Target, an acyl carrier protein from Bacillota: MNFEEKIISIIKNNTEGKNKDVTISTDIRKDLGIDSFDSLMVITALEDEFSIYIPDTDFEGINTVSDIIRLLLEKYPDLGEKSYD

Starting binder, a 122-residue nanobody: DVQLVESGGGSVQAGGSLRLSCAASGRTSSIRIMAWFRQAPGKEREFVVAISLRRGLTSYADSVKGRFTISVDNAKDTVYLQMNSLKPEDTAVYYCAAALAPQPLSRENLYWGLGTQVTVSS

The site is a largely helical face of the target. It has a nonpolar centre (Phe37, Leu40, Met41, Ile43), with Thr44 alongside and acidic residues around it (Asp35, Asp38, Glu47, Asp48, Asp56). Asn13, Asn14 and a loop containing Tyr53 lie at its edges.

Structures and binding outcomes alike are a model's in silico predictions, not measurements. Numbering is sequential along each chain, not an antibody scheme, and residues belong to the binder unless marked as the target's. Each mutant is made from and compared with the working design, the best so far.

## Mutant 1

Arg55Tyr replaces a CDR2 arginine that forms a salt bridge with target Glu47, rests against target Tyr53 and hydrogen-bonds to the target's Ile54 backbone. Carrying this swap, the binder is predicted to attach more firmly, and it becomes the working design.

Tyr55 lies against target Glu47, Ile52 and Tyr53. Ser52 now touches target Leu40 and hydrogen-bonds to target Thr44, while Arg54 pairs with target Asp48. The ring may seat the whole loop better.

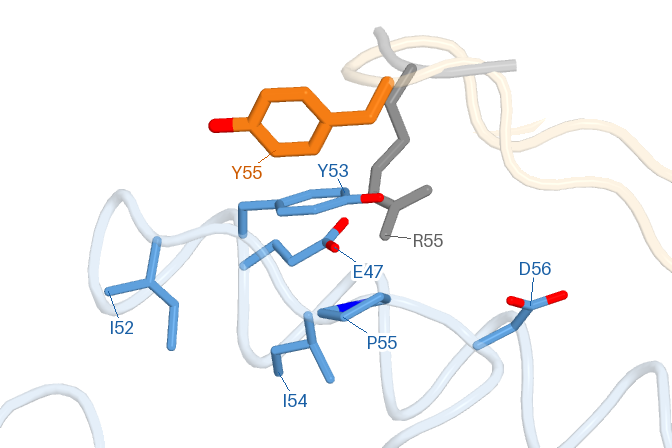
Arg55Tyr near target Glu47, Ile52 and Tyr53, with the old side chain gray, the new one orange and target residues blue. In every panel, a dashed line is a polar contact in that particular model; the discussion ignores those that don't recur across predictions.

## Mutant 2

Ser59Phe+Arg107His alters a CDR2 serine hydrogen-bonded to target Ser36 and a CDR3 arginine that pairs with target Asp35 and Asp38. The change is predicted to hurt binding badly and is dropped.

Phe59 touches target Ser36 and Leu40 without hydrogen bonding. His107 hydrogen-bonds to target Asp38, but both salt bridges disappear. Either polar loss could be responsible.

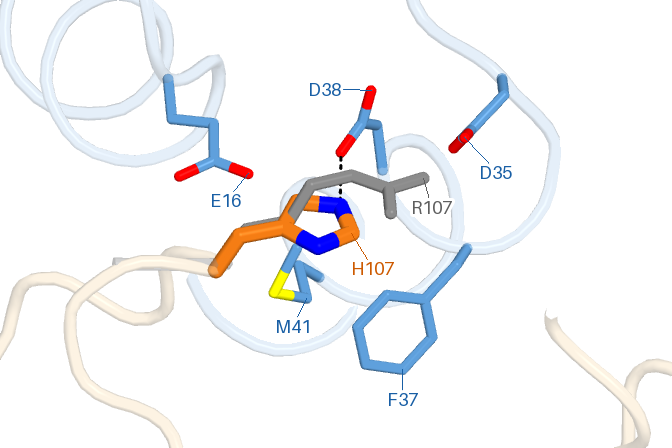
Arg107His near target Asp35, Phe37 and Asp38.

## Mutant 3

Ile51Leu+Leu110Ile changes a CDR2 residue that grazes target Leu40 and a CDR3 residue resting on target Phe37. This pair of isomer swaps greatly weakens predicted binding and is discarded.

Both positions keep their contacts, and Ser59 loses one hydrogen bond to target Ser36. So small a difference does not explain the drop.

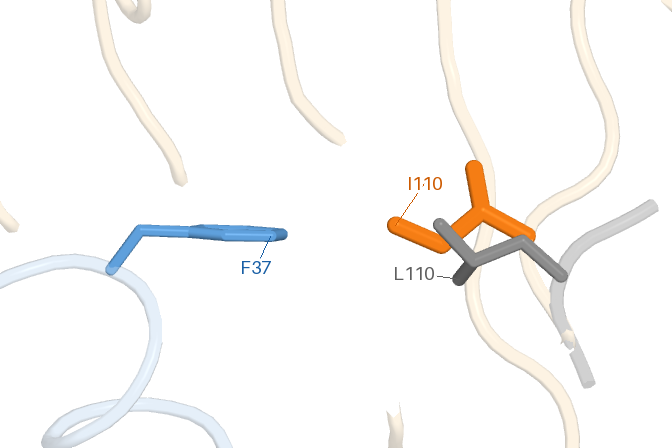
Leu110Ile beside target Phe37.

## Mutant 4

Ala50Val+Tyr55Ile affects two CDR2 residues, the alanine on target Phe37 and the tyrosine on target Glu47, Ile52 and Tyr53. Introducing them sharply decreases predicted affinity, so neither is kept.

Val50 also reaches target Leu40, but Ile55 misses target Ile52. Arg54 loses its salt bridge and Ser59 its bond to the target backbone, suggesting that these branched side chains shift CDR2.

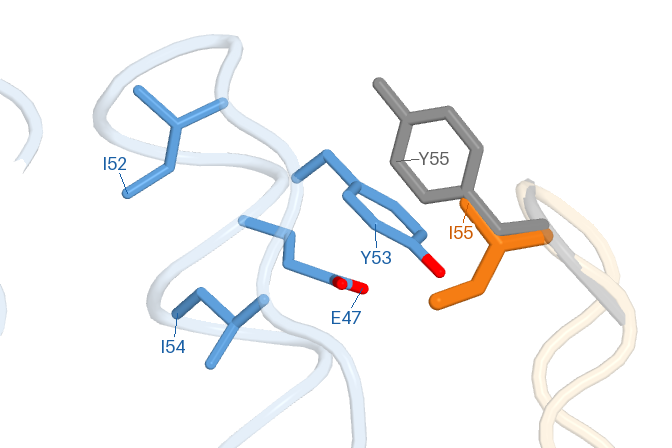
Tyr55Ile near target Glu47, Ile52 and Tyr53.

## Mutant 5

Ile51Phe+Arg107Asn enlarges the residue skirting target Leu40 and removes the arginine paired with target Asp35 and Asp38. With both, the binder is expected to attach far less firmly, and the working design stands.

The model cannot place this mutant reliably, so its contacts are unknown. Lost charge pairing and added bulk are both possible causes.

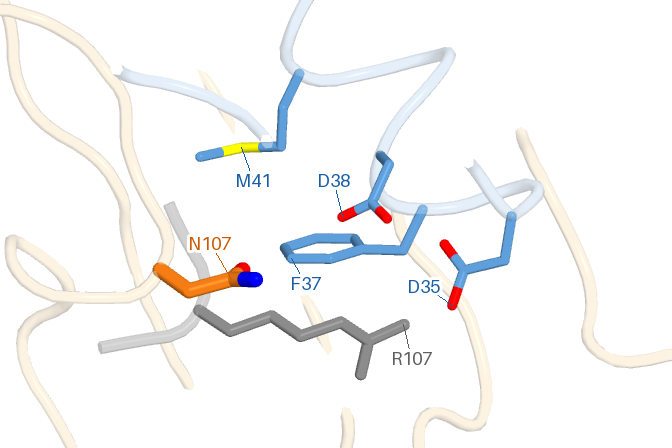
Arg107Asn with target Asp35, Phe37 and Asp38.

## Mutant 6

Arg32Glu+Ser52Asn replaces the CDR1 salt-bridge partner of target Asp48 and the serine contacting target Leu40 and Thr44. The change hurts predicted binding and is not retained.

Glu32 puts a negative charge close to target Asp48, where repulsion is likely. Asn52 hydrogen-bonds to target Thr44 and Glu47 but leaves target Leu40, which may also contribute.

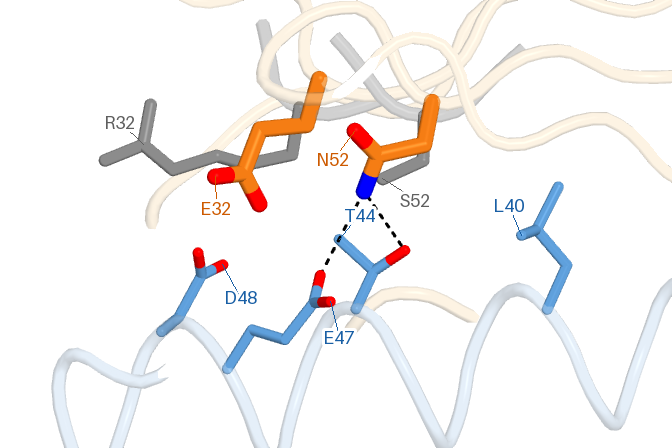
Ser52Asn+Arg32Glu near target Leu40, Thr44, Glu47 and Asp48.

## Mutant 7

Ser106Tyr enlarges a CDR3 residue touching target Asn14. This single swap weakens modelled binding and is set aside.

Tyr106 reaches target Thr15 and Glu16, hydrogen-bonding to the latter, but gives up target Asn14. Contacts on this outlying loop may not repay the cost of accommodating a ring.

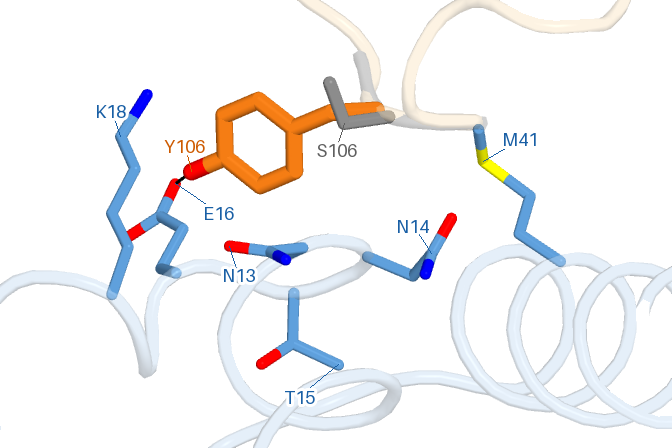
Ser106Tyr near target Asn14, Thr15 and Glu16.

## Mutant 8

Arg54Lys shortens a CDR2 residue that touches target Glu47 and pairs with target Asp48. Introducing it leaves predicted affinity about the same, and the working design keeps Arg54.

Lys54 finds no lasting partner, and Tyr55 slips off target Ile52. The Arg54 salt bridge therefore seems to contribute little.

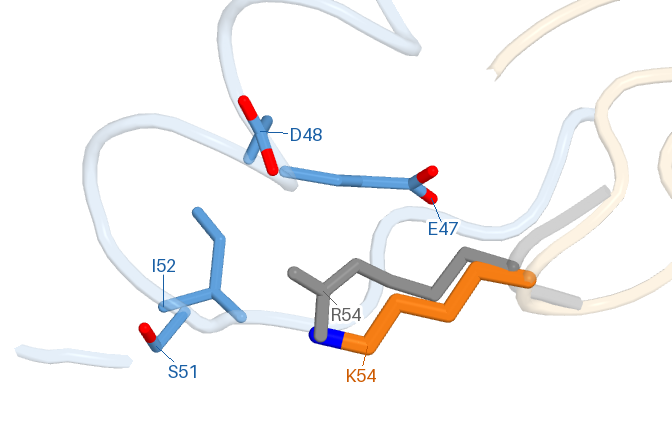
Arg54Lys near target Glu47 and Asp48.

## Mutant 9

Ser52Ile removes the hydroxyl bonded to target Thr44, beside target Leu40. Carrying it, the binder is predicted to attach much less firmly, and the swap is dropped.

The isoleucine touches target Leu40 but cannot supply the hydrogen bond. Tyr55, Leu57 and Ser59 also lose contacts, as though the extra bulk pushes CDR2 out of place.

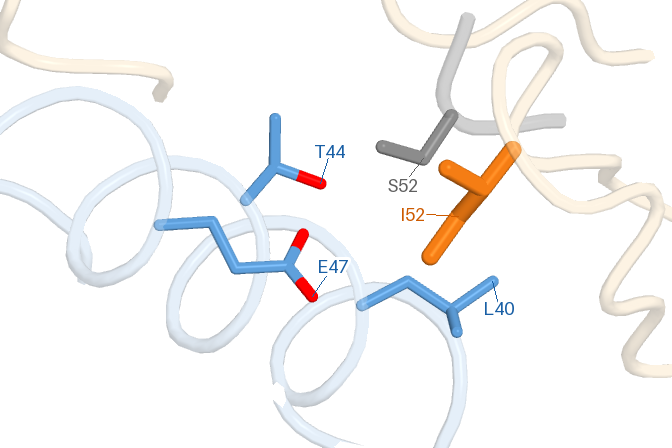
Ser52Ile near target Leu40 and Thr44.

## Mutant 10

Ile51Tyr+Arg107Asn again alters the residue at the fringe of target Leu40 and the partner of target Asp35 and Asp38. The change is expected to hurt binding and is discarded.

Neither new residue holds a stable contact, and Ser59 loosens. Losing the salt bridges is a plausible cause, though the effect of Tyr51 cannot be separated.

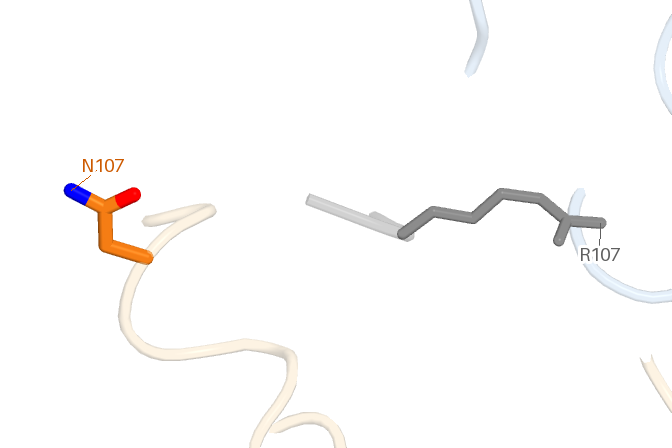
Arg107Asn, with the old binder laid onto the new pose and no target residue close enough to draw.

## Mutant 11

Ala50His+Ser59Glu replaces small residues facing target Phe37 and Ser36, respectively. These CDR2 swaps strongly weaken predicted binding and are not kept.

His50 touches target Phe37 and Leu40, while Glu59 only brushes target Ser36 and makes neither of the serine's hydrogen bonds. Ser52 also loses its bond to target Thr44. Crowding, or another acid on an acidic face, could be responsible.

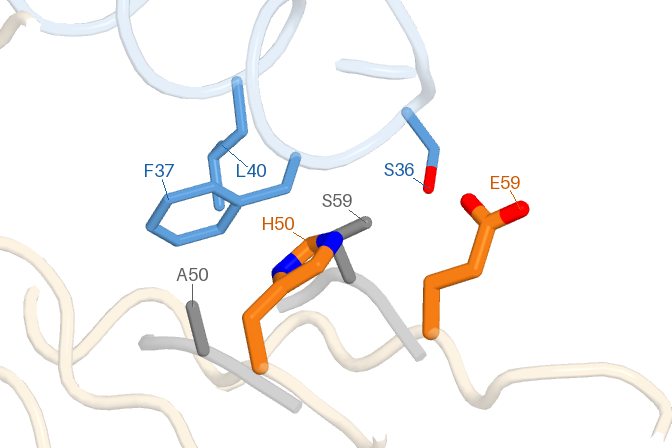
Ser59Glu+Ala50His near target Ser36, Phe37 and Leu40.

## Mutant 12

Ser52Ala+Tyr55Val trims the serine bonded to target Thr44 and the ring spanning target Glu47, Ile52 and Tyr53. Introducing both lowers computed affinity, leaving the working design unchanged.

Ala52 scarcely reaches the target, and Val55 retains only target Tyr53. The smaller side chains probably leave this patch underfilled.

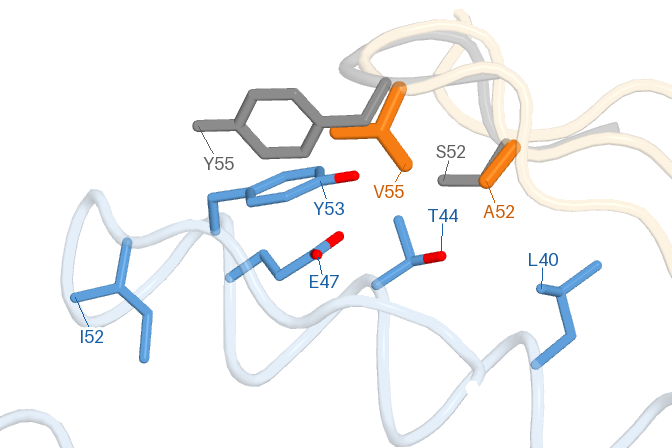
Tyr55Val+Ser52Ala near target Thr44, Glu47, Ile52 and Tyr53.

## Mutant 13

Leu105Pro changes a CDR3 residue that covers target Met41, Thr44 and Ala45 and hydrogen-bonds through its backbone to target Asn14. With proline, the binder is expected to attach far less firmly, and Leu105 stays.

Pro105 keeps only target Met41, and Pro104 leaves target Asn13. Proline's short reach, rigidity and missing backbone NH probably explain the losses.

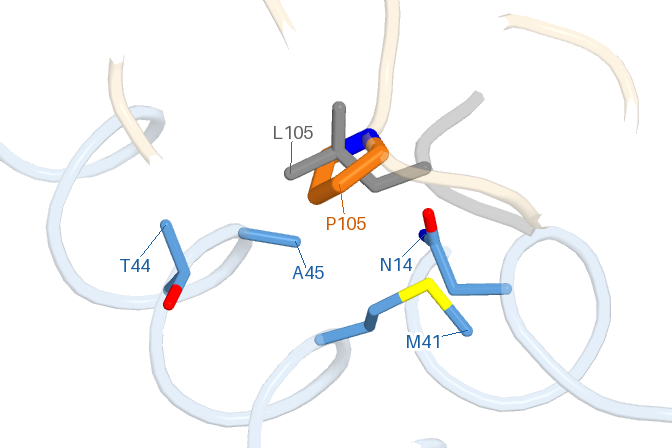
Leu105Pro near target Asn14, Met41, Thr44 and Ala45.

## Mutant 14

Arg54Leu+Leu57Arg replaces the arginine paired with target Asp48 and a CDR2 leucine touching target Leu40, Ile43 and Asp56. The change helps predicted binding and gives the new working design.

Leu54 lies against target Thr44, Glu47 and Asp48. Arg57 keeps the contacts with target Leu40 and Ile43, adds salt bridges to target Glu47 and Asp56, and hydrogen-bonds to the target's Ile54 backbone. Arginine plausibly suits a spot that is both nonpolar and acidic, although either swap may contribute.

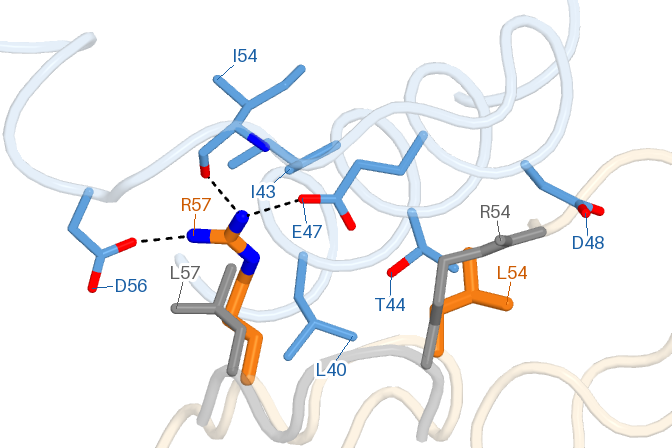
Leu57Arg+Arg54Leu near target Ile43, Thr44, Glu47, Asp48 and Asp56.

## Mutant 15

Tyr55Arg removes the ring lying on target Glu47, Ile52 and Tyr53, which by now also hydrogen-bonds to the target's Ile52 backbone. This reversion weakens predicted binding and is dropped.

Arg55 keeps that bond and pairs with target Glu47, but Ser52 loses target Leu40 and its bond to target Thr44. This mirrors mutant 1, suggesting that tyrosine helps position Ser52.

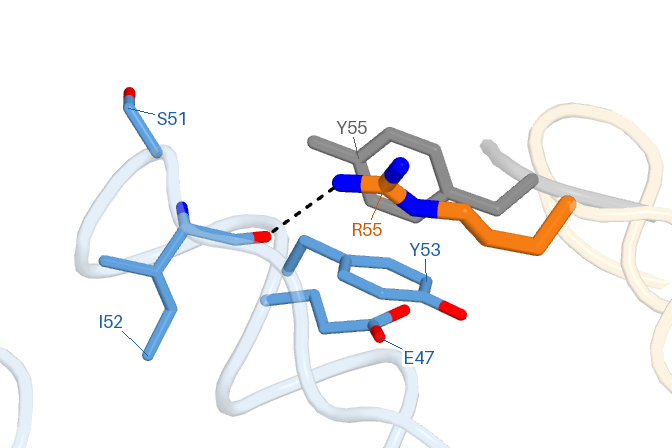
Tyr55Arg near target Glu47, Ile52 and Tyr53.

## Mutant 16

Tyr55Arg+Arg57Leu removes both the ring beside target Tyr53 and the arginine bridging target Glu47 and Asp56. Introducing the pair greatly decreases predicted affinity, and neither is retained.

Arg55 pairs with target Glu47, but Leu57 cannot form salt bridges, and Ser52 again loses contacts. The drop exceeds that for Tyr55Arg alone, pointing to a separate contribution from Arg57.

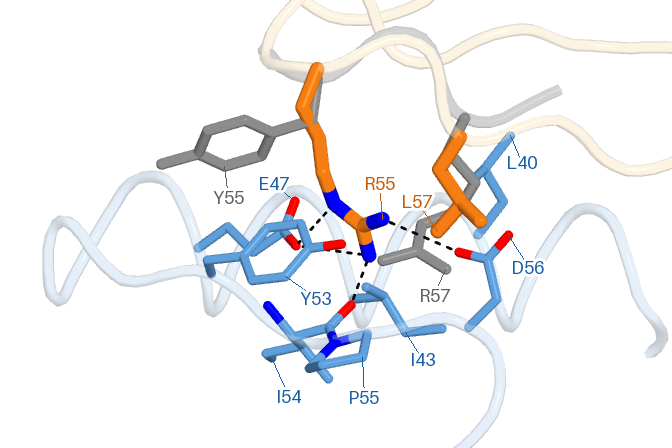
Tyr55Arg+Arg57Leu near target Ile43, Glu47, Tyr53 and Asp56.

## Mutant 17

Tyr55Arg+Arg107Tyr changes the same ring beside target Tyr53 and the partner of target Asp35 and Asp38. Carrying both, the binder is predicted to attach less firmly, so the working design stands.

Tyr107 trades the salt bridges for a hydrogen bond to target Asp35 and broad contact extending to target Met41. Arg55 pairs with target Glu47 while Ser52 disengages. Since Tyr55Arg alone is already unfavorable, the effect of Tyr107 is unclear.

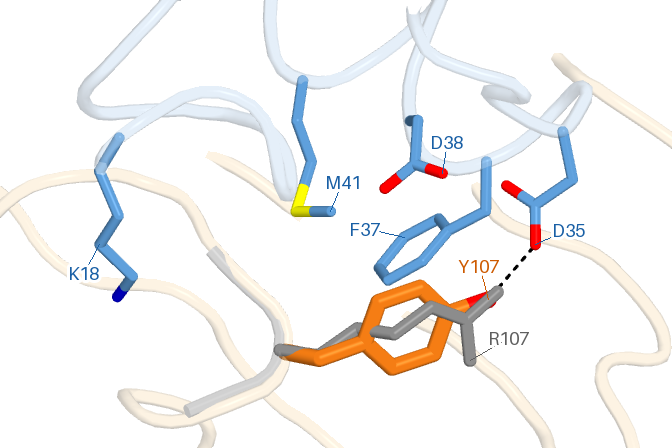
Arg107Tyr near target Asp35, Phe37, Asp38 and Met41.

## Mutant 18

Ile33Val+Leu105Ile alters a CDR1 residue on target Leu40, Met41 and Thr44 and the CDR3 residue on target Met41, Thr44 and Ala45. The change is predicted to help binding, and both swaps enter the working design.

Both positions keep their partners, including the backbone bond from position 105 to target Asn14. Ala50 gains target Leu40 and Ser106 gains target Asn13, while Ala35 leaves target Phe37. A closer fit is possible, but the contacts give no clear explanation and neither swap is isolated.

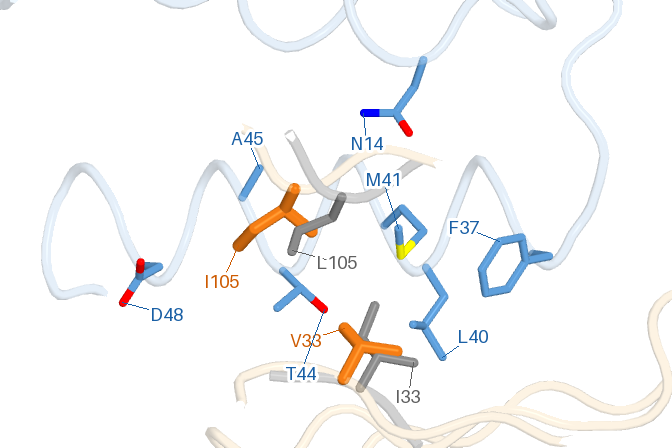
Leu105Ile+Ile33Val near target Leu40, Met41, Thr44 and Ala45.

## Mutant 19

Ser52Arg replaces the small residue touching target Leu40 and hydrogen-bonded to target Thr44. This CDR2 swap greatly weakens predicted binding and is discarded.

Arg52 forms salt bridges with target Glu47 and Asp56, but the hydrogen bond goes and Leu54 lifts off target Thr44 and Glu47. Arg57 already serves both acids, so a second arginine probably crowds the loop for little return.

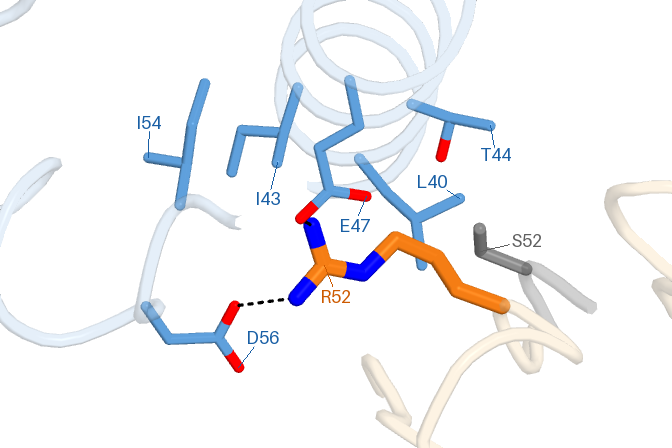
Ser52Arg near target Leu40, Thr44, Glu47 and Asp56.

## The final design and what the target favors

The best design overall is mutant 18, which differs from the start by Ile33Val+Arg54Leu+Arg55Tyr+Leu57Arg+Leu105Ile. It is predicted to bind far better than the start, with a confidently modelled interface.

Final sequence: DVQLVESGGGSVQAGGSLRLSCAASGRTSSIRVMAWFRQAPGKEREFVVAISLLYGRTSYADSVKGRFTISVDNAKDTVYLQMNSLKPEDTAVYYCAAALAPQPISRENLYWGLGTQVTVSS

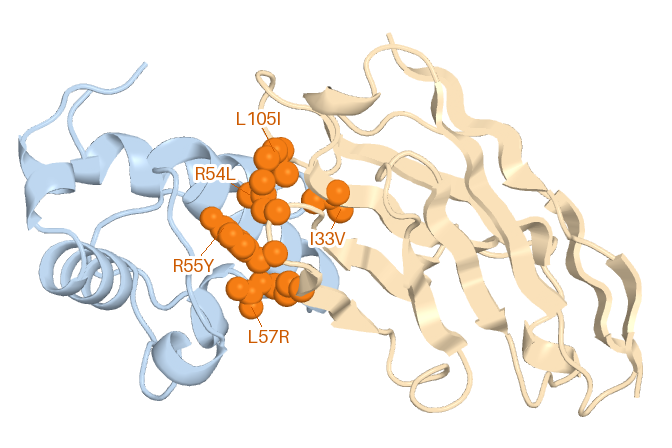
The whole final complex, with the target pale blue, the binder pale orange and side chains that differ from the start as orange spheres.

The predictions favor close nonpolar cover of the target's centre. Val33 and Ile105 supply compact aliphatic side chains over target Met41 and Thr44, while Ala50, Leu110 and framework Phe37 and Phe47 surround target Phe37. Tyrosine is preferred at 55, against target Ile52 and Tyr53, and leucine is accommodated at 54.

Small hydroxyl side chains suit positions 52 and 59, where they bond to target Thr44 and Ser36. Every mutant replacing either serine fares worse in the model, though only 52 is tested alone.

Positive charge is favored in particular places. Arg57, between target Glu47 and Asp56, has the best support. Arg32 at target Asp48 and Arg107 at target Asp35 and Asp38 also appear worth keeping, on evidence from paired swaps only.

The predictions argue against bulk at 52, proline at 105, tyrosine at 106 and, less certainly, acidic residues facing this surface or changes at 51. An added salt bridge is not expected to help if it unsettles the neighboring contacts.